A phenylalanine on one of the target's helices lies in the binding site, along with acidic residues and a long loop near the end of the chain. The target is a predicted transcriptional regulator from Eubacteriales, and the binder is a nanobody. All structures and binding effects here are computed rather than measured.

Target sequence: MLYTERIKALRSDHDLNQTQVARAIHVAQTTYSDYEKGKVRIPVECLIQLAKFYDVDMNYITGVSDTLQPFPHA

Starting nanobody: QWQLVESGGGLVQAGGSLRLSCTASGFTFSISIMGWYRQTAGNEREWVAFITRRGIAIYADSVKGRFTISRDNAKNTVYLQMNSLKPEDTAVYYCAARTLSYGSRYSGFPRYWGQGTPVTVSS

This is the structural model for those sequences.
Amino acid sequence: MLYTERIKALRSDHDLNQTQVARAIHVAQTTYSDYEKGKVRIPVECLIQLAKFYDVDMNYITGVSDTLQPFPHA
Amino acid sequence: QWQLVESGGGLVQAGGSLRLSCTASGFTFSISIMGWYRQTAGNEREWVAFITRRGIAIYADSVKGRFTISRDNAKNTVYLQMNSLKPEDTAVYYCAARTLSYGSRYSGFPRYWGQGTPVTVSS
Repeated sequence: MLYTERIKALRSDHDLNQTQVARAIHVAQTTYSDYEKGKVRIPVECLIQLAKFYDVDMNYITGVSDTLQPFPHA
Repeated sequence: QWQLVESGGGLVQAGGSLRLSCTASGFTFSISIMGWYRQTAGNEREWVAFITRRGIAIYADSVKGRFTISRDNAKNTVYLQMNSLKPEDTAVYYCAARTLSYGSRYSGFPRYWGQGTPVTVSS
């Protein structure tokens, strides 16, 4: 699964809008929207913040794994 | 079977405070993501606040700085402290929970709703 699809699904499954997620990882809403659409490549630091926010590991948030695991070292 | 029970609603004067509580049973609270929503007559439910299992809190712009969400995993309870209340905050407040099943293939996670607790803020 593409990480863009994964982060969109995580947000939708948490009933969050893009402004809420952008605020949680300290980016502008328009920047976060561009990450979900794949218009701008997401920095790894932002993926880490999203993984910590949703409490999922990097294998899950990148779409490499479909198995849900918590972020190590919260 | 699961249950969410809200309490703490009531009538309060503008500028006042209320603390809502929501106690969960029948599912694993400590891995649940908790939120508060509110609804006025004839409108869809509006998101108010969200708290992750690790305690990260997020708020709607309309309540930021006035409301605080917190959780006590030992008591299976989430709280919403509402300060500086305005008549516009008048609504039925609903607790919501979503559970994460770690170690399993992700297939979505169901959302559970409480019955709601009414809050009226008079001028």

Numbering runs sequentially along each chain and follows no antibody scheme. Every swap is made in the nanobody, and each variant is compared with its parent, the best design so far.

## Variant 1: position 105

Q: In CDR3, Arg105 grazes target Asp66 and Thr67. What does swapping arginine 105 to lysine do?

A: Computed binding holds about steady, so the parent stays. Lysine rests against target Asp66 and keeps the positive charge, which may make the two interchangeable.

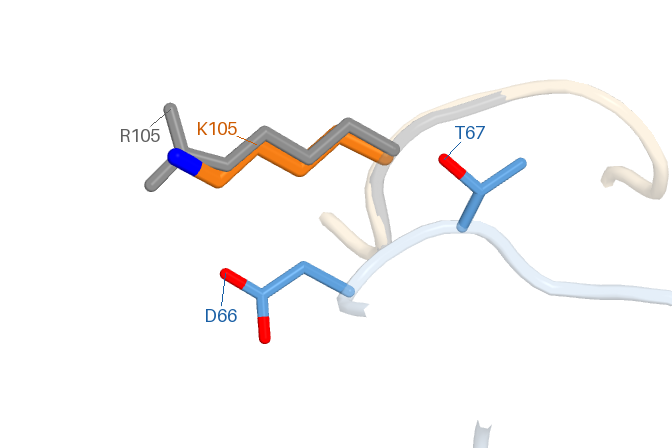
Arginine 105 (gray) to lysine (orange), with target Asp66 and Thr67 (blue). Only one of the repeated predictions is pictured each time, with dashes for its possible hydrogen bonds; some don't hold up in repeat predictions, and the text doesn't count them.

## Variant 2: position 50

Q: CDR2's Phe50 lies against target His14, Leu16 and Phe53. How does phenylalanine 50 to valine fare?

A: It ranks about the same and is not kept. Valine only brushes target Leu16, suggesting that the ring's contacts are dispensable.

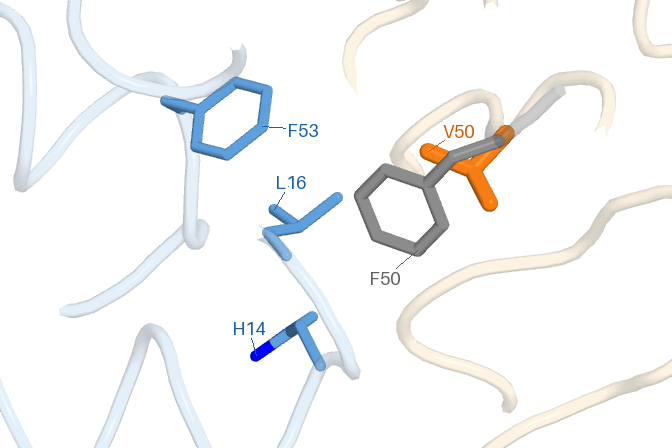
Phenylalanine 50 to valine, with target His14, Leu16 and Phe53.

## Variant 3: position 104

Q: CDR3's Ser104 shares a backbone hydrogen bond with target Leu68. What follows from serine 104 to leucine?

A: Predicted affinity decreases. No reliable bound structure emerges, but this stretch of loop may prefer a small side chain.

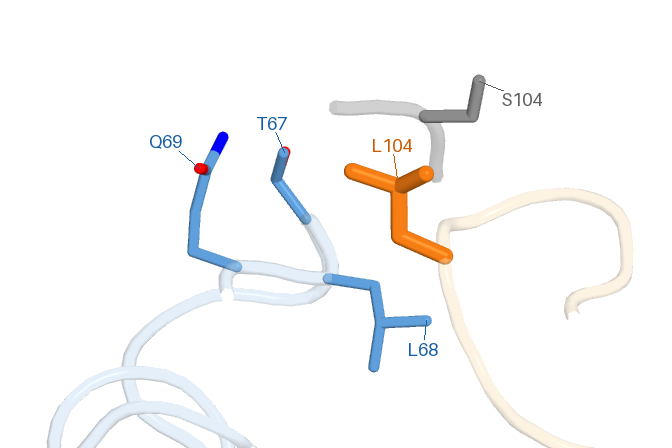
Serine 104 to leucine, overlaid on the parent's pose beside target Thr67, Leu68 and Gln69.

## Variant 4: positions 50 and 54

Q: In CDR2, Phe50 touches target His14, Leu16 and Phe53, while Arg54 forms a salt bridge with target Asp55. What about phenylalanine 50 to tryptophan with arginine 54 to tyrosine?

A: The pair ranks worse. Its placement is uncertain, and this variant alone cannot separate the two swaps.

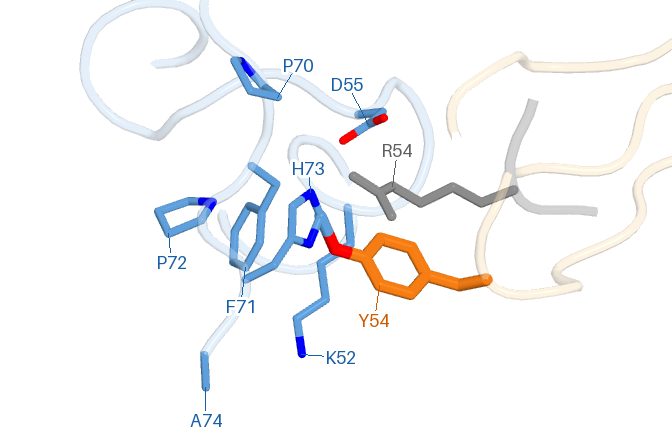
Arginine 54 to tyrosine, near target Lys52, Asp55 and Phe71.

## Variant 5: position 98

Q: CDR3's Arg98 hydrogen-bonds to the backbone of target Asp13 and pairs with target Asp15. What does arginine 98 to leucine do?

A: It is predicted to diminish binding. The complex cannot be modelled reliably, but losing a positive charge beside two aspartates is a plausible cause.

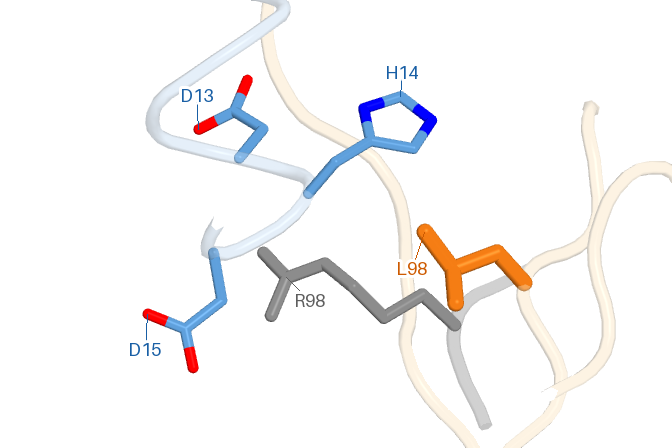
Arginine 98 to leucine, with target Asp13, His14 and Asp15.

## Variant 6: position 54

Q: Binder Arg54 pairs with target Asp55. How does arginine 54 to tyrosine fare alone?

A: Computed binding goes down, and no dependable structure shows why. The salt bridge may matter in this parent, or tyrosine's hydroxyl may fit poorly.

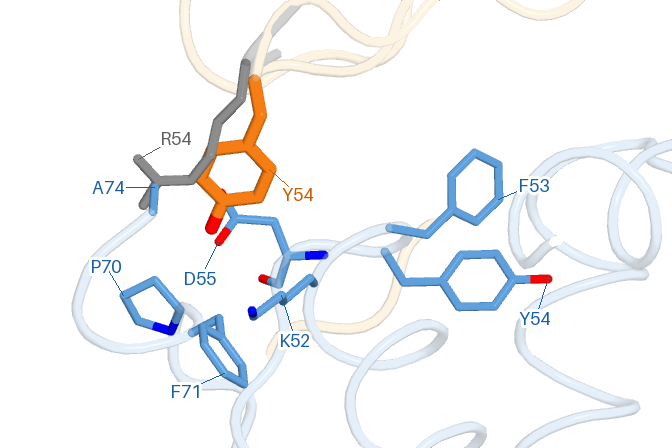
Arginine 54 to tyrosine, overlaid on the parent's pose near target Lys52, Asp55 and Phe71.

## Variant 7: position 104

Q: Binder Ser104 bonds backbone to backbone with target Leu68. What about serine 104 to proline?

A: The variant ranks worse, and its binding geometry is unclear. Proline lacks a backbone amide hydrogen and restricts the chain, either of which could upset that pairing.

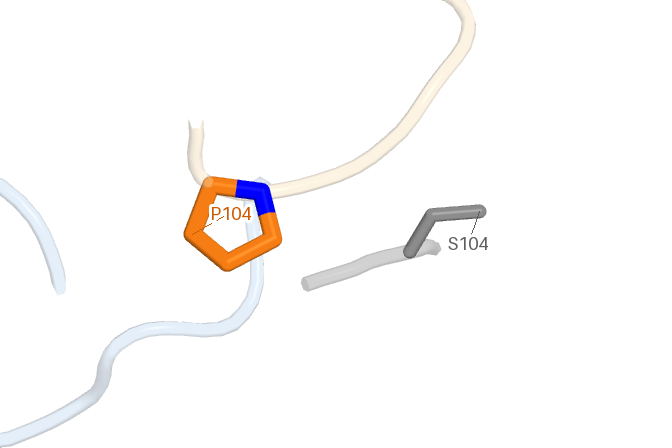
Serine 104 to proline, overlaid on the parent's pose.

## Variant 8: positions 52 and 109

Q: CDR2's Thr52 touches target Phe53, and CDR3's Phe109 touches target Asp13 and His14. What comes of threonine 52 to serine with phenylalanine 109 to valine?

A: Predicted affinity increases sharply, and this becomes the parent. Both smaller residues keep their partners. Binder Ile33 now reaches target Phe53, binder Arg54 lies against target Lys52 and Phe71, and binder Lys64 no longer sits near the like-charged target Arg23. Less bulk may let the nanobody settle differently, though neither swap can be credited alone.

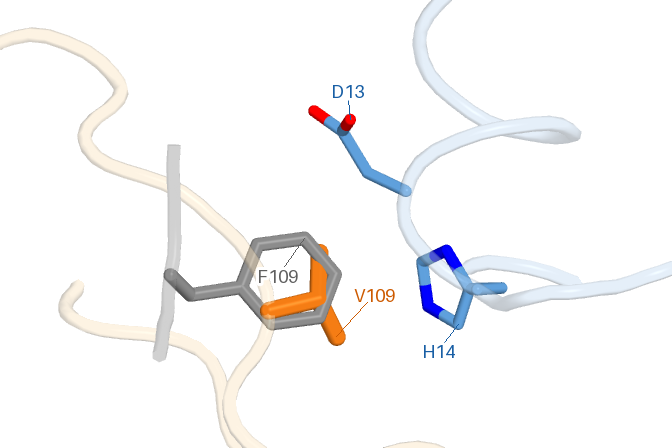
Phenylalanine 109 to valine, with target Asp13 and His14.

## Variant 9: position 54

Q: With binder Arg54 now against target Lys52 and Phe71, what does arginine 54 to phenylalanine do?

A: It is predicted to boost binding greatly and is carried forward. The ring keeps both contacts, and binder Arg53 gains a hydrogen bond to target His73. A neutral ring probably suits an aromatic neighbour and lysine's carbon chain better than another positive charge does. Tyrosine's earlier result may reflect its hydroxyl or its different parent.

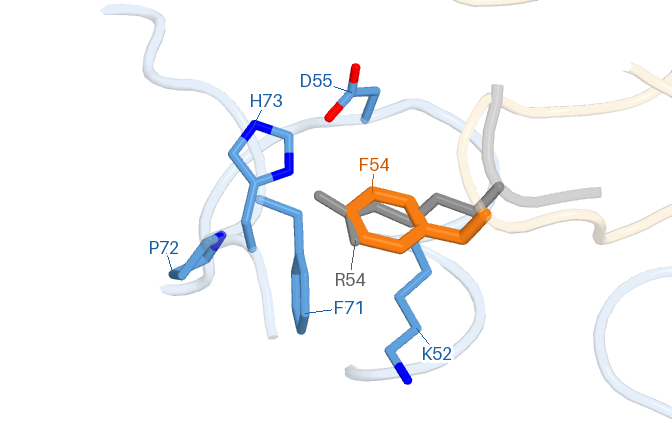
Arginine 54 to phenylalanine, near target Lys52, Phe71 and His73.

## Variant 10: position 98

Q: Binder Arg98 now hydrogen-bonds to the backbone of target His14 and still pairs with target Asp15. How does arginine 98 to alanine fare?

A: Computed binding goes down. Alanine makes neither bond and only skims target His14. Together with the leucine result, this suggests a need for a long, positive side chain.

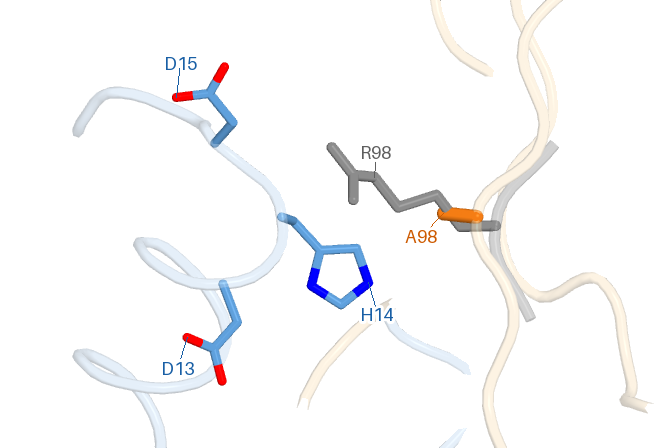
Arginine 98 to alanine, with target Asp13, His14 and Asp15.

## Variant 11: positions 32 and 109

Q: CDR1's Ser32 grazes target Tyr54 and Asp55, while binder Val109 touches target Asp13 and His14. What about serine 32 to aspartate with valine 109 to alanine?

A: This combination ranks worse. The aspartate hydrogen-bonds to target His14, but alanine loses target Asp13. Reduced packing or added negative charge near an acidic surface could be responsible.

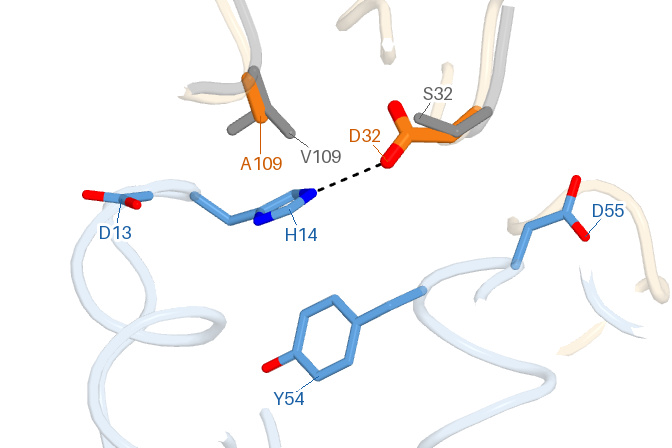
Serine 32 to aspartate and valine 109 to alanine, with target Asp13, His14, Tyr54 and Asp55.

## Variant 12: positions 53 and 54

Q: CDR2's Arg53 bonds with target Asp55 and His73, and its neighbour Phe54 meets target Lys52 and Phe71. What follows from arginine 53 to serine with phenylalanine 54 to leucine?

A: Predicted affinity decreases steeply. Serine hydrogen-bonds to target Asp55, but the salt bridge and the bond to target His73 vanish, and leucine misses target Phe71. Losses at both positions may contribute.

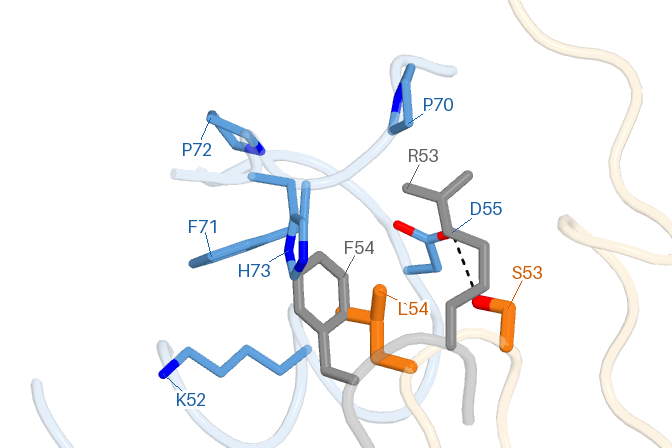
Arginine 53 to serine and phenylalanine 54 to leucine, near target Lys52, Asp55, Phe71 and His73.

## Variant 13: position 106

Q: CDR3's Tyr106 hydrogen-bonds to target Asp13 and leans on target Tyr60 and Leu68. What does tyrosine 106 to valine do?

A: Computed binding hardly changes, and the parent stays. Valine loses target Asp13 but keeps the other two partners, so nonpolar contact may be enough here.

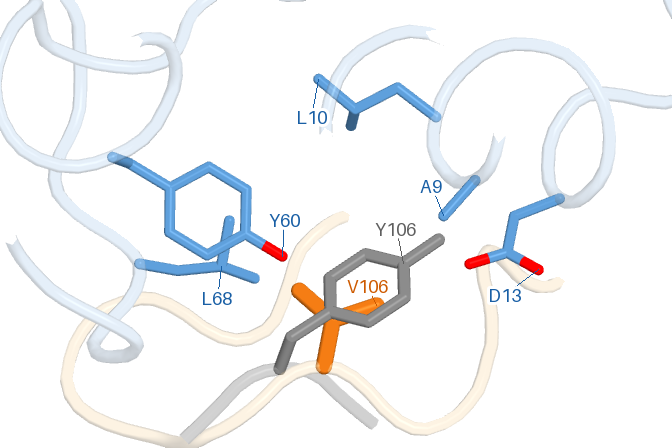
Tyrosine 106 to valine, near target Asp13, Tyr60 and Leu68.

## Variant 14: position 54

Q: Binder Phe54 rests on target Lys52 and Phe71. How does phenylalanine 54 to glutamine fare?

A: The swap is predicted to diminish binding. Glutamine keeps both contacts and even adds a hydrogen bond to target Asp55, which apparently does not make up for the ring's nonpolar surface.

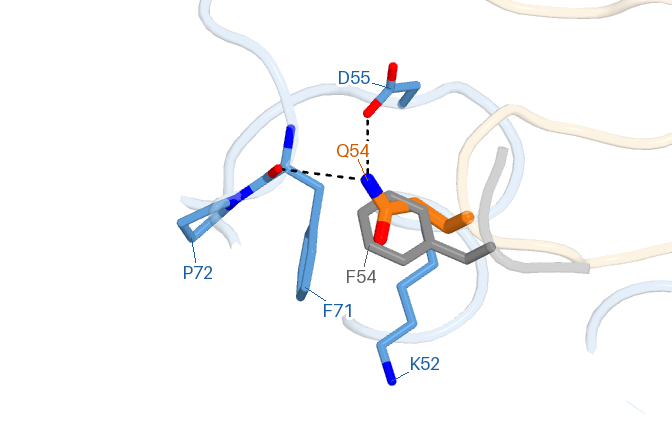
Phenylalanine 54 to glutamine, near target Lys52, Asp55 and Phe71.

## Variant 15: positions 54 and 56

Q: In CDR2, Phe54 meets target Lys52 and Phe71, while Ile56 nestles among target Ala24, Gln49, Lys52 and Phe53. What about phenylalanine 54 to glutamate with isoleucine 56 to serine?

A: The variant ranks far worse and has no trustworthy placement. Making both residues polar probably strips away much of this loop's hydrophobic packing.

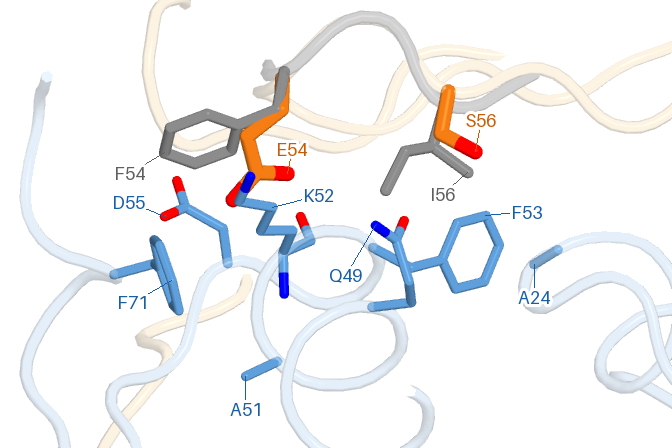
Phenylalanine 54 to glutamate and isoleucine 56 to serine, overlaid on the parent's pose near target Lys52, Phe53 and Phe71.

## Variant 16: positions 50 and 108

Q: Binder Phe50 now touches target Leu16, and CDR3's Gly108 has no lasting target contact. What comes of phenylalanine 50 to methionine with glycine 108 to histidine?

A: Computed binding goes down sharply, leaving the geometry uncertain. An earlier parent tolerates valine at 50, so suspicion falls on replacing the flexible glycine, but neither swap is tested alone.

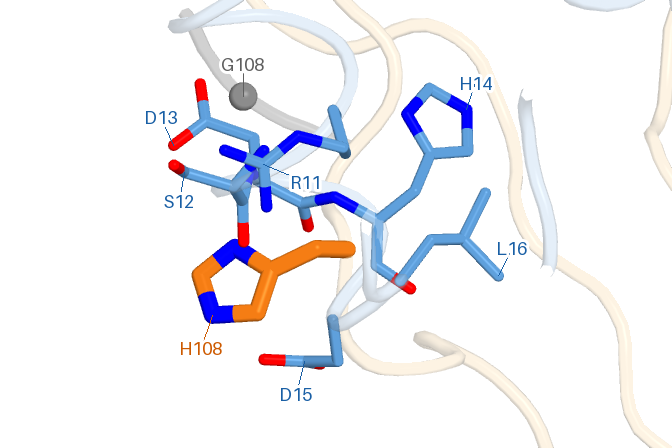
Glycine 108 to histidine, overlaid on the parent's pose beside target Arg11 through Leu16.

## Variant 17: positions 59 and 103

Q: Backbone hydrogen bonds link CDR2's Tyr59 to target Arg23 and CDR3's Gly103 to target Leu68. What follows from tyrosine 59 to methionine with glycine 103 to alanine?

A: Predicted affinity decreases greatly. Both positions lose their hold, and binder Arg105 loses a salt bridge to target Asp66. Alanine may distort a loop shape that needs glycine, though methionine could also contribute.

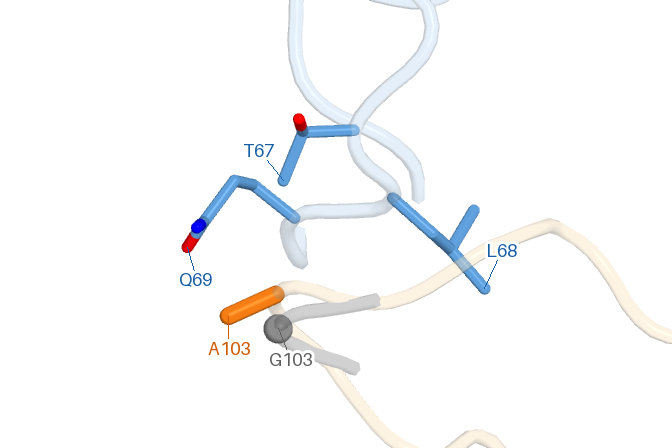
Glycine 103 to alanine, with target Thr67, Leu68 and Gln69.

## Variant 18: position 104

Q: Binder Ser104 still pairs with the backbone of target Leu68. What does serine 104 to arginine do?

A: It ranks far worse. The backbone bond survives, while elsewhere some contacts form and others break, including binder Ile58 against target Phe53. These shifts offer no clear explanation, though serine again outranks a larger residue.

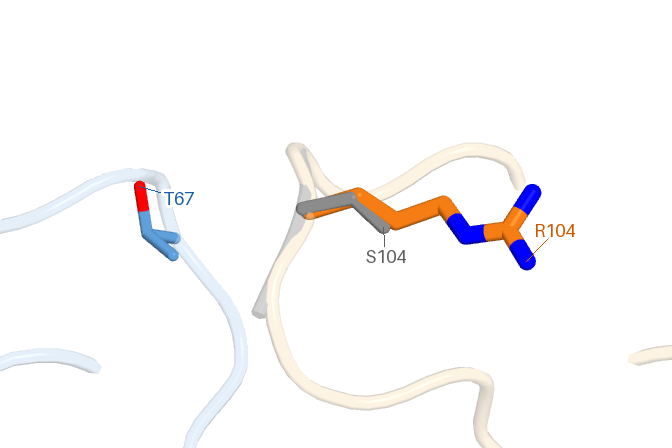
Serine 104 to arginine, with target Thr67.

## What the predictions favor

Variant 9 is the best design, ranking far better than the start with a confidently modelled interface. It carries threonine 52 to serine, arginine 54 to phenylalanine and phenylalanine 109 to valine.

Final nanobody: QWQLVESGGGLVQAGGSLRLSCTASGFTFSISIMGWYRQTAGNEREWVAFISRFGIAIYADSVKGRFTISRDNAKNTVYLQMNSLKPEDTAVYYCAARTLSYGSRYSGVPRYWGQGTPVTVSS

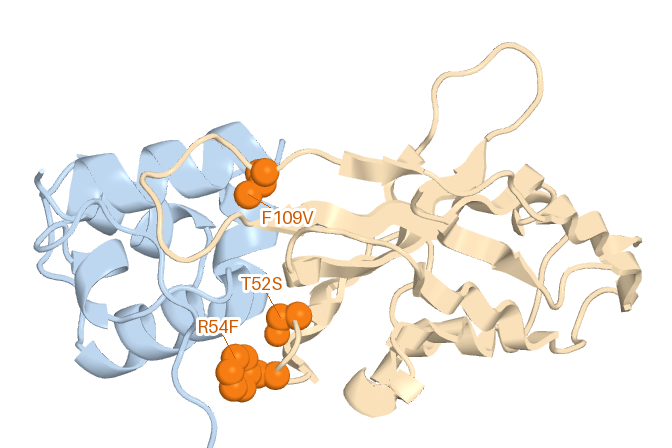
The final complex, with the target pale blue, the nanobody pale orange and the changed side chains as orange spheres.

In CDR2, the predictions favor phenylalanine at 54 against target Lys52 and Phe71. The model also supports arginine at 53 beside target Asp55 and nonpolar residues at 56 and 58 around target Phe53, though none of these is tested alone. Serine at 52 and CDR3's valine at 109 are favored as a pair.

In CDR3, the predictions favor arginine at 98 facing target Asp15, with glycine at 103 and serine at 104 along the backbone of target Leu68. Positions 50 and 106 each tolerate valine, and 105 tolerates lysine.

The changes to avoid are bulk or proline at 104, loss of the positive charge at 98, and polar replacements in CDR2's hydrophobic patch, even when they add a hydrogen bond.